# Designing against a flat, arginine-edged face of a sigma factor domain

The target is the RNA polymerase sigma factor 70 region 4 type 2 domain-containing protein from Streptomyces, a helical domain of the family that helps RNA polymerase recognise promoters. The structures and binding effects described here all come from computation; none has been measured in the laboratory.

The site poses a mixed chemical problem. Its middle is nonpolar, with Ala46, Leu47, Val65, Leu66, Tyr69, Ala70 and Val80 exposed mostly along helices. Around that strip sit positive charges, Arg39, Arg43 and Arg61, with the acidic Glu51 and Glu54 close by. A binder has to cover the greasy strip while answering the charges at its edges.

Target sequence: MPGHLSHARLAPPRPTPPWSRSVTHTVHSPHPYADPAYRSLARLLALAVAEELESMPAAQRQVLVLRYYADLPIREIALVLHVPEGTIKSRLHTAQAAMRARLRQVKVI

The binder is a 70-residue minibinder whose two helices lie against this face. In the starting model, helix 1 runs from the arginines to Val65, and helix 2 covers Ala70, Leu72 and Val80.

Starting binder sequence: MSNEDKKGLILIILDQLELKVRMVKALQRELGASASREARRIIRRAIRRQYRKMRALSRARERLEAEAAQ

Folding the sequences together gives this model.
């Protein structure tokens, strides 16, 4: 069957950042990835995240970019930044909360 | 899959490609800020992974466009 395309190749990247769960919760379609409303919200969220990353303190931006854009495991982020893995886990938790707060302030989530 | 469904998936792919371009730009900024050779190597590998995913998405889009034209 030429041209068969599995749904998995079009799914958003994994892991799912905590802030993206708000977009899924807002969309009421049984097939959220094909829904034009979900597509517009997902795109708006992605653009807002990119904007907020530029204004965040460097340490918070670094761990979010490395975890979610580079898809690096905690161990490799620790190697890149020369800090213990426990520090990376703590920084990710804090950075995720800060991103969520910023997105709420601009009313994306 | 209907042609309307294929057109919807093509638009989703284009959105994902635009997002990955922004991801690569953010990774390139982190690459430029990295002092360590090991850190730069790890980040360059991550950028290469993103480009591989972008090529796969582009191929998927081309297949859908061809099928929608039939």

## Round 1: Arg22Lys/Ala26Ser/Glu38Ala/Arg61Tyr

Two of these mutations fall in the helix 1 contact surface: binder Arg22 packs against target Leu47, and binder Ala26 against target Val65 and Tyr69. On helix 2, Glu38 only grazes target Leu79, and Arg61 has no steady contact. The combination ranks worse than the starting design, which remains the working design. Lys22 now pairs with target Glu54, but Ser26 has only a slight contact with Val65, and the pose shifts. A polar serine probably suits this nonpolar patch less well than alanine, though four changes came together.

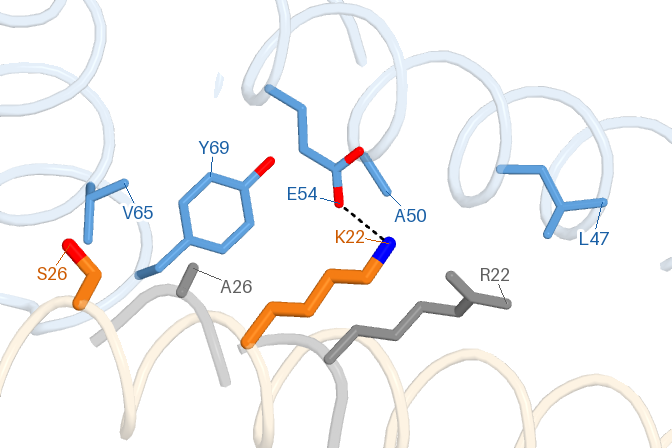
Close-up of Arg22Lys and Ala26Ser near target Leu47, Ala50, Glu54, Val65 and Tyr69, with old side chains gray, new ones orange and target residues blue. These views use one predicted model apiece and draw its polar contacts as dashes; the text goes by what most predictions agree on, which may be fewer bonds.

## Round 2: Arg49Gln/Lys53Gly

Both mutations are on helix 2. The side chain of binder Arg49 hydrogen-bonds to the backbone of target Ala70, while Lys53 lies at the margin, lightly touching target Asp71. Predicted binding is weaker with the pair, and the working design is unchanged. Neither Gln49 nor Gly53 makes a steady contact, and at the far end of the interface binder Asp15 loses its salt bridge with target Arg39. The likely cost is the lost hydrogen bond, since the shorter glutamine does not replace it, but the shifted pose may contribute.

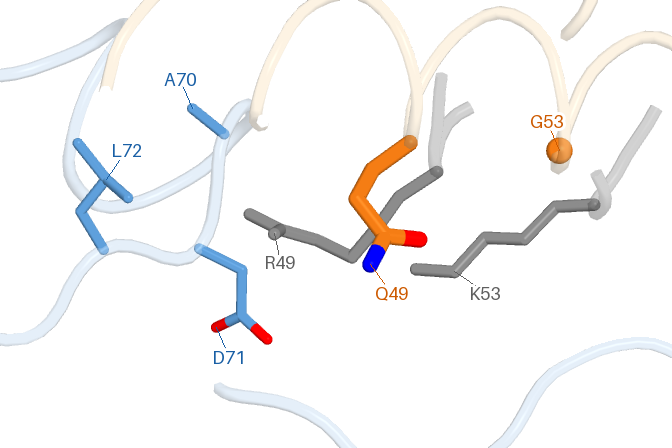
Close-up of Arg49Gln and Lys53Gly beside target Ala70, Asp71 and Leu72.

## Round 3: Ile12Ala/Ala33Glu

Binder Ile12, near the start of helix 1, packs on target Tyr33. Ala33, at the other end of that helix, has no steady target contact. This double mutant is predicted to be beneficial and becomes the working design. Ala12 still packs on Tyr33 despite its smaller size, while Glu33 forms a salt bridge with target Arg61. That new pairing of opposite charges is the plausible source of the gain, although the two mutations were not separated.

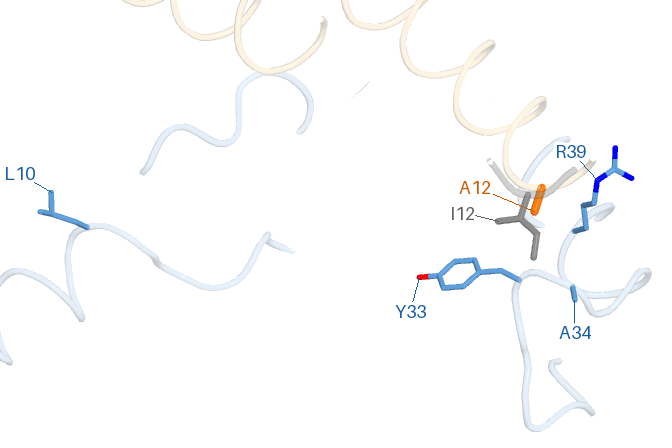
Close-up of Ile12Ala with target Leu10, Tyr33, Ala34 and Arg39.

## Round 4: Asp15Glu/Glu18Ala

These helix 1 positions face the target's arginine edge. Binder Asp15 forms salt bridges with target Arg39 and Arg43, and binder Glu18 forms another with Arg43. The double mutant scores below the working design, which stays in place. Glu15 keeps Arg43 but loses Arg39, Ala18 touches nothing steadily, and nearby Arg22 no longer packs on target Leu47. Less negative charge facing two arginines is a reasonable explanation; how the loss divides between the two positions is unknown.

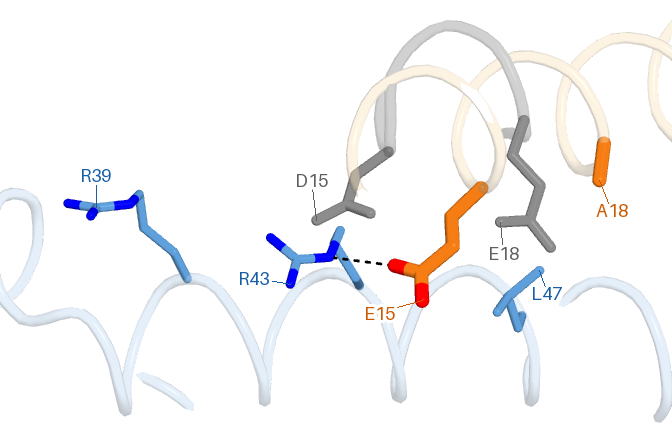
Close-up of Asp15Glu and Glu18Ala facing target Arg39, Arg43 and Leu47.

## Round 5: Leu11Lys/Ile43Thr

Binder Leu11 lies along target Arg39 on helix 1, and binder Ile43 packs on target Leu66 from helix 2. Changing both is predicted to be strongly deleterious, so the working design carries on as before. Lys11 still packs on Arg39, but it brings a positive charge to a positive residue. Thr43, smaller and more polar, keeps only a slight contact with Leu66. Either mismatch could account for much of the drop, and the pair cannot say which matters more.

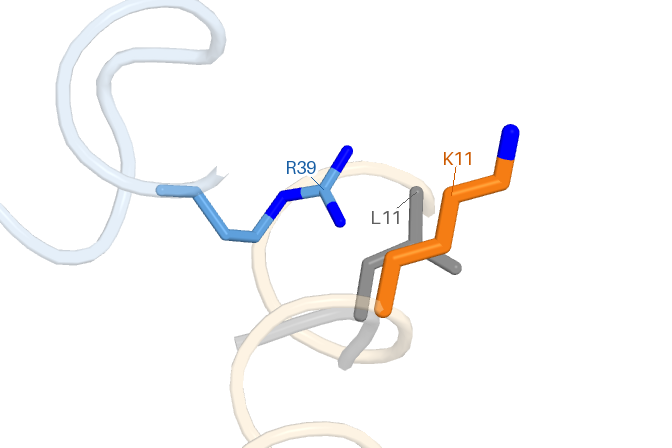
Close-up of Leu11Lys at target Arg39.

## Round 6: Asp15Glu/Met23Ile

Asp15Glu returns, this time with a mutation in the middle of helix 1, where binder Met23 packs on target Tyr69. Asp15 still holds Arg39 and Arg43 in the working design. The result is predicted to be neutral, and the working design is kept. Glu15 again retains only Arg43, while Ile23 packs on both Tyr69 and Ala70. The pose shifts, and binder Glu18 loses its salt bridge with Arg43. The added nonpolar contact may offset the weakened charge pairing, which would fit a net effect near zero.

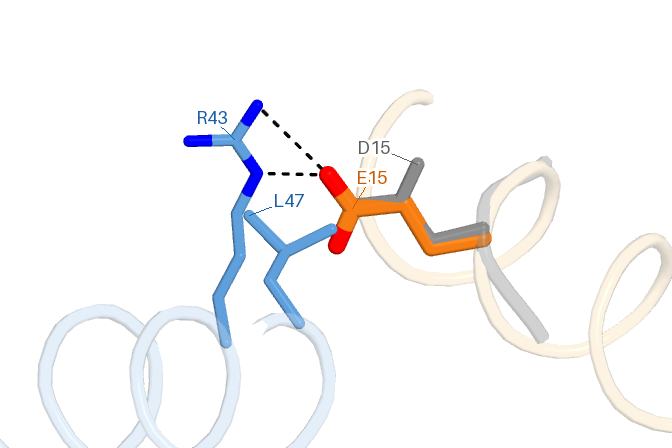
Close-up of Asp15Glu near target Arg43 and Leu47, with the old binder laid onto the new pose.

## Round 7: Ala39Gly/Gln50His

Both mutations are on helix 2. Binder Ala39 packs on target Val80, and the side chain of binder Gln50 hydrogen-bonds to the backbone of target Tyr69. The pair ranks better and is carried forward as the new working design. Gly39 has only a slight contact with Val80, while His50 preserves the hydrogen bond to Tyr69. Elsewhere, binder Leu9 gains target His31, and Ala12 gains Leu10 and Ala34. These contacts do not clearly explain the improvement; they show only that histidine can do glutamine's job here.

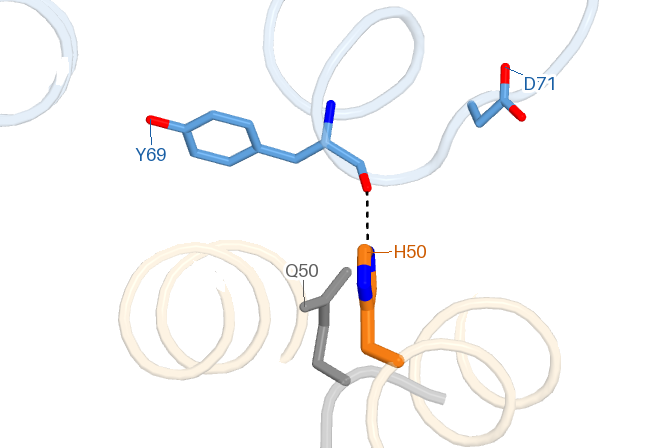
Close-up of Gln50His beside target Tyr69 and Asp71.

## Round 8: Leu11Ile/Glu30Asp

Binder Leu11 packs on target Arg39. Further along helix 1, binder Glu30 pairs with target Arg61 and packs on Gln62. Shortening the acid and changing the shape of the leucine makes little predicted difference, and the working design stays. Yet neither Ile11 nor Asp30 keeps a steady target contact in the shifted pose. Binder Leu9 gains Leu10 and Tyr33, which may compensate in part, but the contacts do not fully account for so even a result.

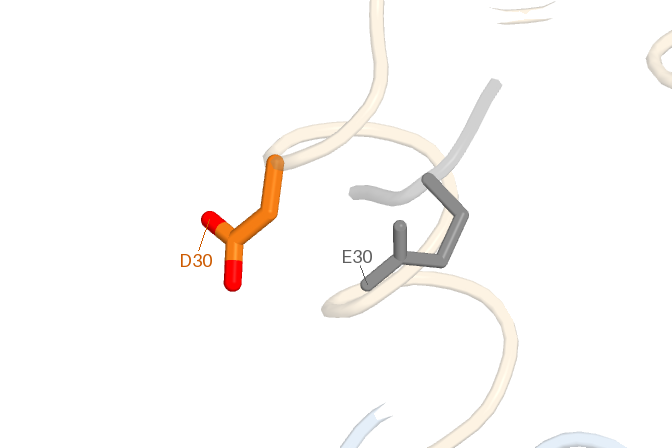
Close-up of Glu30Asp, with the old binder laid onto the new pose and no target residue near enough to be drawn.

## Round 9: Met1Ile/Leu11Glu/Asp15Glu/Arg29Asn

Met1, in the binder's leading loop, lightly touches target His31. Leu11 packs on target Arg39, Asp15 bridges Arg39 and Arg43, and Arg29 pairs with target Glu54 while packing on Arg61. The quadruple mutant is expected to reduce affinity, leaving the working design as it was. Ile1, Glu11 and Asn29 have no steady contacts, and Glu15 keeps Arg43 alone. Losing the charged partner of Glu54 is one plausible cost. Glu11, despite its negative charge, does not engage Arg39.

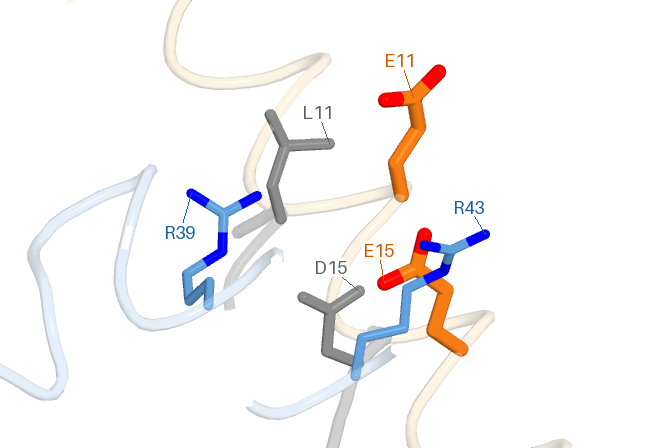
Close-up of Leu11Glu and Asp15Glu near target Arg39 and Arg43.

## Round 10: Leu19Ile/Met23Gln/Glu30Asn/Ser34Val

This set runs along helix 1 into the turn. Binder Leu19 lightly touches target Ala46, Met23 packs on Tyr69, Glu30 pairs with Arg61 and packs on Gln62, and Ser34 has no steady contact. Together the four mutations are expected to enhance affinity, and they enter the working design. Ile19 packs on Ala46, and Gln23 stays on Tyr69. The side chain of Asn30 hydrogen-bonds to the backbone of Gln62 and also packs on Val65, while Val34 reaches Val80. Better nonpolar cover at the turn is a likely contributor, but the credit belongs to the group.

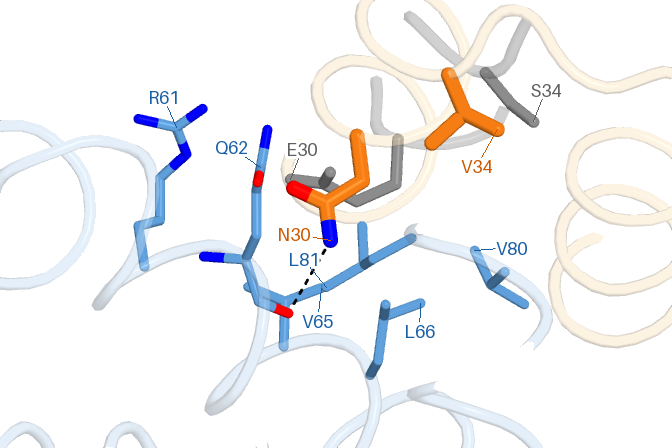
Close-up of Glu30Asn and Ser34Val among target Arg61, Gln62, Val65, Leu66, Val80 and Leu81.

## Round 11: Glu33Arg/Arg49Ala

Binder Glu33 pairs with target Arg61 and hydrogen-bonds to Gln62; binder Arg49 hydrogen-bonds to the backbone of Ala70 from helix 2. Replacing both makes predicted binding much weaker, and neither change is adopted. Arg33 sits near Arg61 with like charge, while Ala49 has no steady contact. One mutation swaps attraction for repulsion and the other removes a hydrogen-bonding side chain, so both probably hurt, in unknown proportion.

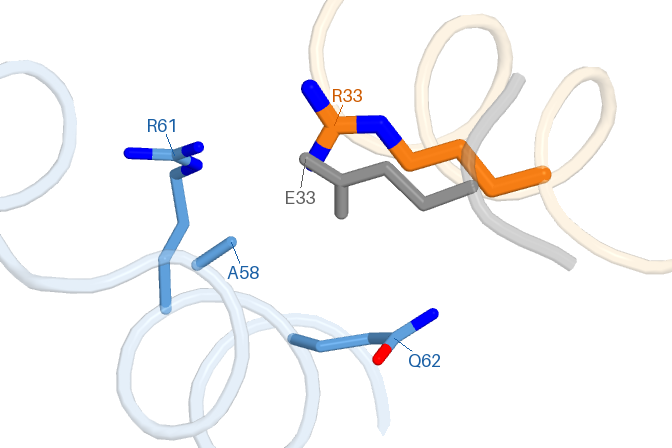
Close-up of Glu33Arg near target Ala58, Arg61 and Gln62.

## Round 12: Arg22Lys/Ala26Leu

These neighbours on helix 1 cover the nonpolar strip: binder Arg22 packs on target Leu47 and Ala50, and Ala26 on Val65 and Tyr69. The double mutant scores level with the working design, which is retained. Lys22 keeps both of its contacts. Leu26 stays on Tyr69 but trades Val65 for Ala50, Leu53 and Glu54. A larger nonpolar side chain seems tolerable at position 26, with its wider reach bringing no predicted net gain.

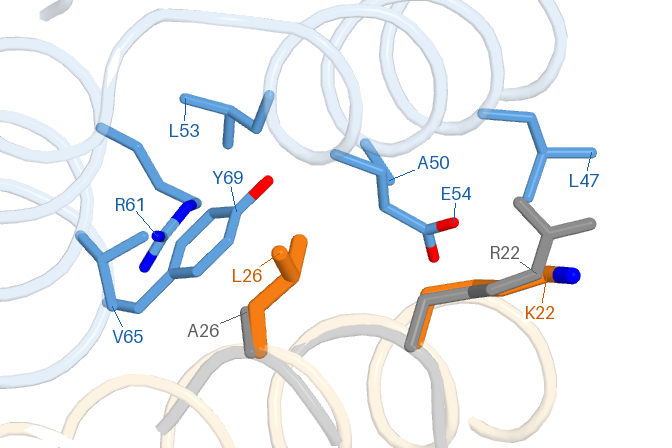
Close-up of Arg22Lys and Ala26Leu among target Leu47, Ala50, Leu53, Glu54, Arg61, Val65 and Tyr69.

## Round 13: Ile42Leu/Lys53Arg

On helix 2, binder Ile42 packs on target Leu72 and Val80, while Lys53 sits close to target Arg14, a residue of like charge. The changes are predicted to be neutral, and the working design does not move. Leu42 keeps Val80 but exchanges Leu72 for Glu76; Arg53 lightly touches Ala8 and Arg9. Both substitutions preserve the general character of the side chain, nonpolar in one case and positive in the other, which probably explains the small effect.

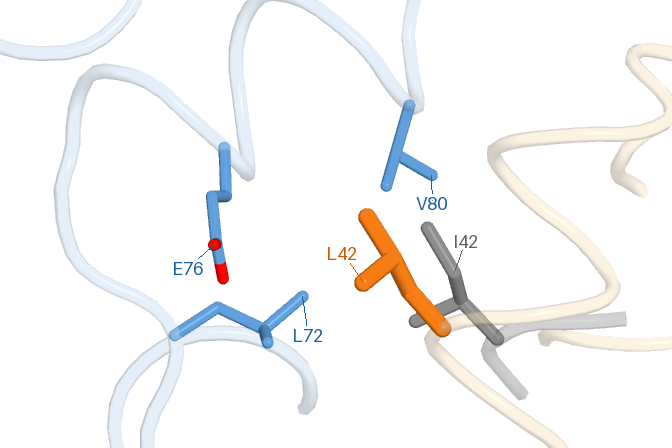
Close-up of Ile42Leu with target Leu72, Glu76 and Val80.

## Round 14: Leu11Lys/Glu18Ser/Leu27Phe/Glu33Lys

All four are on helix 1. Leu11 packs on target Arg39; Glu18 pairs with Arg43 and packs on Leu47; Leu27 sits on Val65, Tyr69 and Ala70; Glu33 pairs with Arg61. The combination ranks far worse, so the working design survives intact. Phe27 keeps all three of its contacts, and Lys11 still packs on Arg39. Ser18 and Lys33, however, touch nothing steadily. The likeliest common problem is charge: two acids vanish and two lysines arrive on a face edged with arginines.

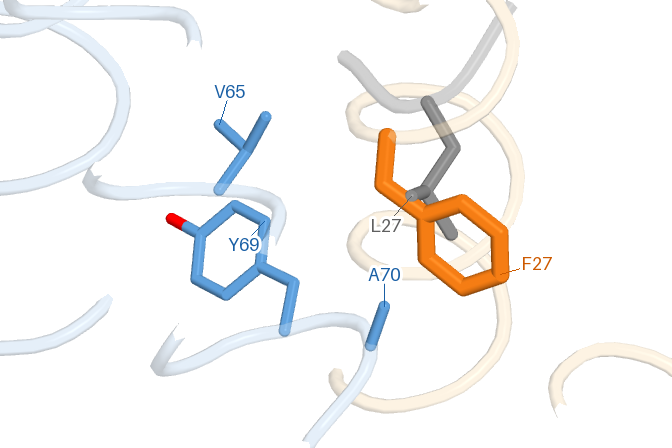
Close-up of Leu27Phe against target Val65, Tyr69 and Ala70.

## Round 15: Ala12Asp/Asp15Leu/Asn30Thr/Lys53Gln

Binder Ala12 now packs on target Arg39, and Asp15 bridges Arg39 and Arg43. Asn30 hydrogen-bonds to the backbone of Gln62 and packs on Val65, while Lys53 lies near Arg14. The four changes roughly cancel in the prediction, and the working design is kept. Asp12 forms a salt bridge with Arg43, Leu15 packs on that same arginine, Thr30 moves to Leu66, and Gln53 makes no steady contact. Relocating the acid from position 15 to 12 may preserve enough charge pairing to offset the losses.

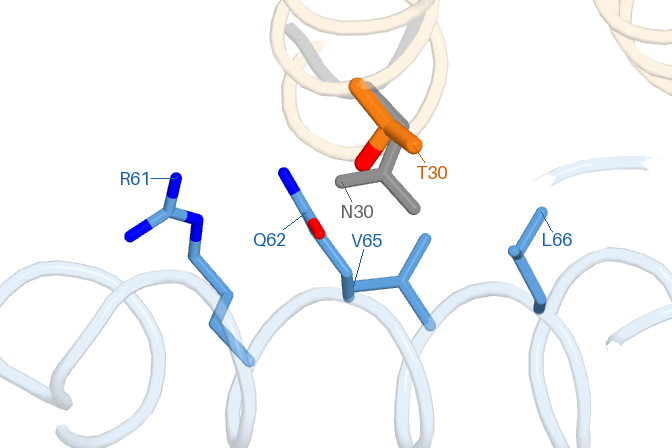
Close-up of Asn30Thr near target Arg61, Gln62, Val65 and Leu66.

## Round 16: Asp15Phe/Asn30Asp/Ile43Tyr/His50Met

These mutations span both helices. Asp15 bridges target Arg39 and Arg43, Asn30 hydrogen-bonds to the backbone of Gln62, Ile43 packs on Leu66 and Val80, and His50 hydrogen-bonds to the backbone of Tyr69. The set is predicted to be severely deleterious and is not carried forward. The model no longer places the binder reliably, so new contacts cannot be read. Losing an acid and a hydrogen-bonding side chain fits the decline, but no single mutation can be blamed.

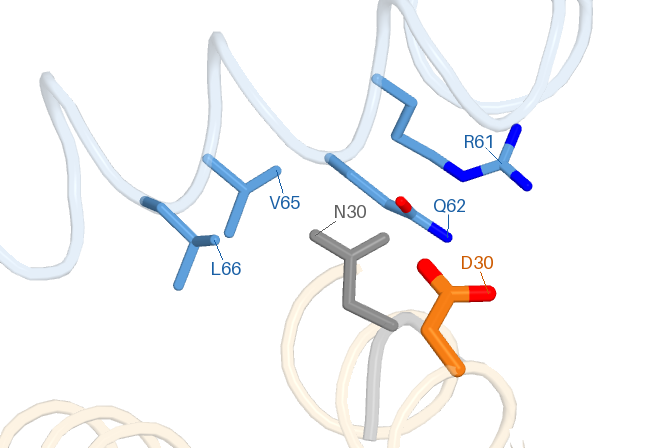
Close-up of Asn30Asp near target Arg61, Gln62, Val65 and Leu66.

## Round 17: Glu33Gly/Ala69Glu

Binder Glu33 pairs with target Arg61 and hydrogen-bonds to Gln62. Ala69, near the binder's tail, has no steady contact. The double mutant ranks worse, and the working design remains. Gly33 only grazes Gln62, Glu69 is as detached as the alanine was, and the hydrogen bond from Asn30 to Gln62 also disappears. The lost charge at position 33 is the more likely cause, because position 69 lies away from the interface in both models.

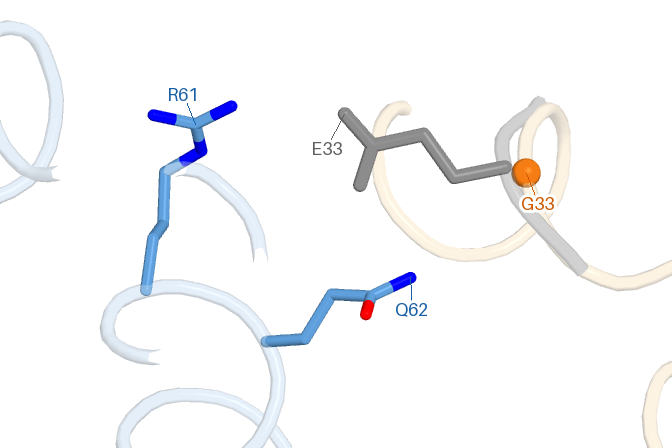
Close-up of Glu33Gly beside target Arg61 and Gln62.

## Round 18: Glu18Phe/Ile42Met/Arg49Trp/His50Phe

Glu18 pairs with target Arg43 and packs on Leu47, and Ile42 packs on Leu72 and Val80. The side chains of Arg49 and His50 hydrogen-bond to the backbones of Ala70 and Tyr69. Predicted binding falls sharply, and the working design is again unchanged. No dependable placement emerges, so individual contacts cannot be compared. Three polar or charged side chains give way to aromatic ones, which probably cannot replace the salt bridge and both hydrogen bonds.

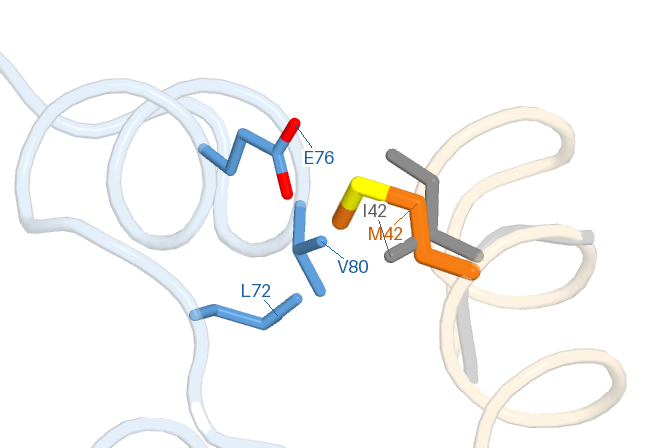
Close-up of Ile42Met near target Leu72, Glu76 and Val80, with the variant laid onto the earlier design's pose.

## The design that ranks best

The best-ranked design is the one assembled by Round 10. It carries Ile12Ala, Leu19Ile, Met23Gln, Glu30Asn, Ala33Glu, Ser34Val, Ala39Gly and Gln50His, and is predicted to bind far better than the starting design, with a confidently modelled interface.

Final binder sequence: MSNEDKKGLILAILDQLEIKVRQVKALQRNLGEVASREGRRIIRRAIRRHYRKMRALSRARERLEAEAAQ

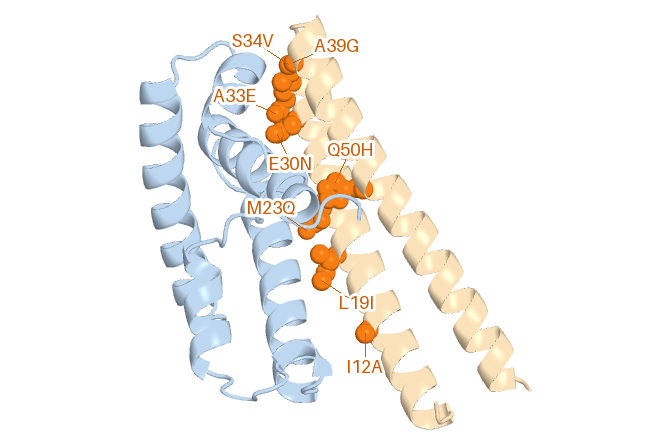
The whole final complex, with the target pale blue, the binder pale orange and the side chains that differ from the start shown as orange spheres.

## What this target wants from a binder

The predictions favor negative charge opposite the target's arginines. Position 33 makes the most consistent case: glutamate arrives in an improved design, and arginine, lysine and glycine all appear in weaker ones, though always with another mutation. Acids at 15 and 18 serve Arg39 and Arg43, but with some give. Asp15Glu is neutral in one pairing, and leucine at 15 is tolerated when an acid appears at 12.

Along the middle, the predictions favor nonpolar side chains. Position 26 accepts alanine or leucine, while serine appears in a weaker combination. Isoleucine at 43 covers Leu66 and Val80, and both threonine and tyrosine there coincide with large losses. Position 42 tolerates leucine. Valine at 34 adds cover over Val80 as part of an improved set.

On helix 2, side chains that hydrogen-bond to the target's backbone look valuable. Arginine at 49 reaches Ala70, and glutamine, alanine and tryptophan there all occur in weaker designs. At 50, glutamine and histidine both reach Tyr69, while methionine and phenylalanine appear only in heavily weakened sets. Asparagine at 30 plays a similar role at Gln62, but threonine is tolerated in a neutral combination.

What the predictions disfavor most is added positive charge near Arg39 or Arg61, as with lysine at 11 or lysine or arginine at 33. Position 53 can vary more freely, since arginine and glutamine both occur in neutral designs. Because nearly every mutation was tested in company, single changes at 18, 33, 43 and 49 would be the most informative next comparisons.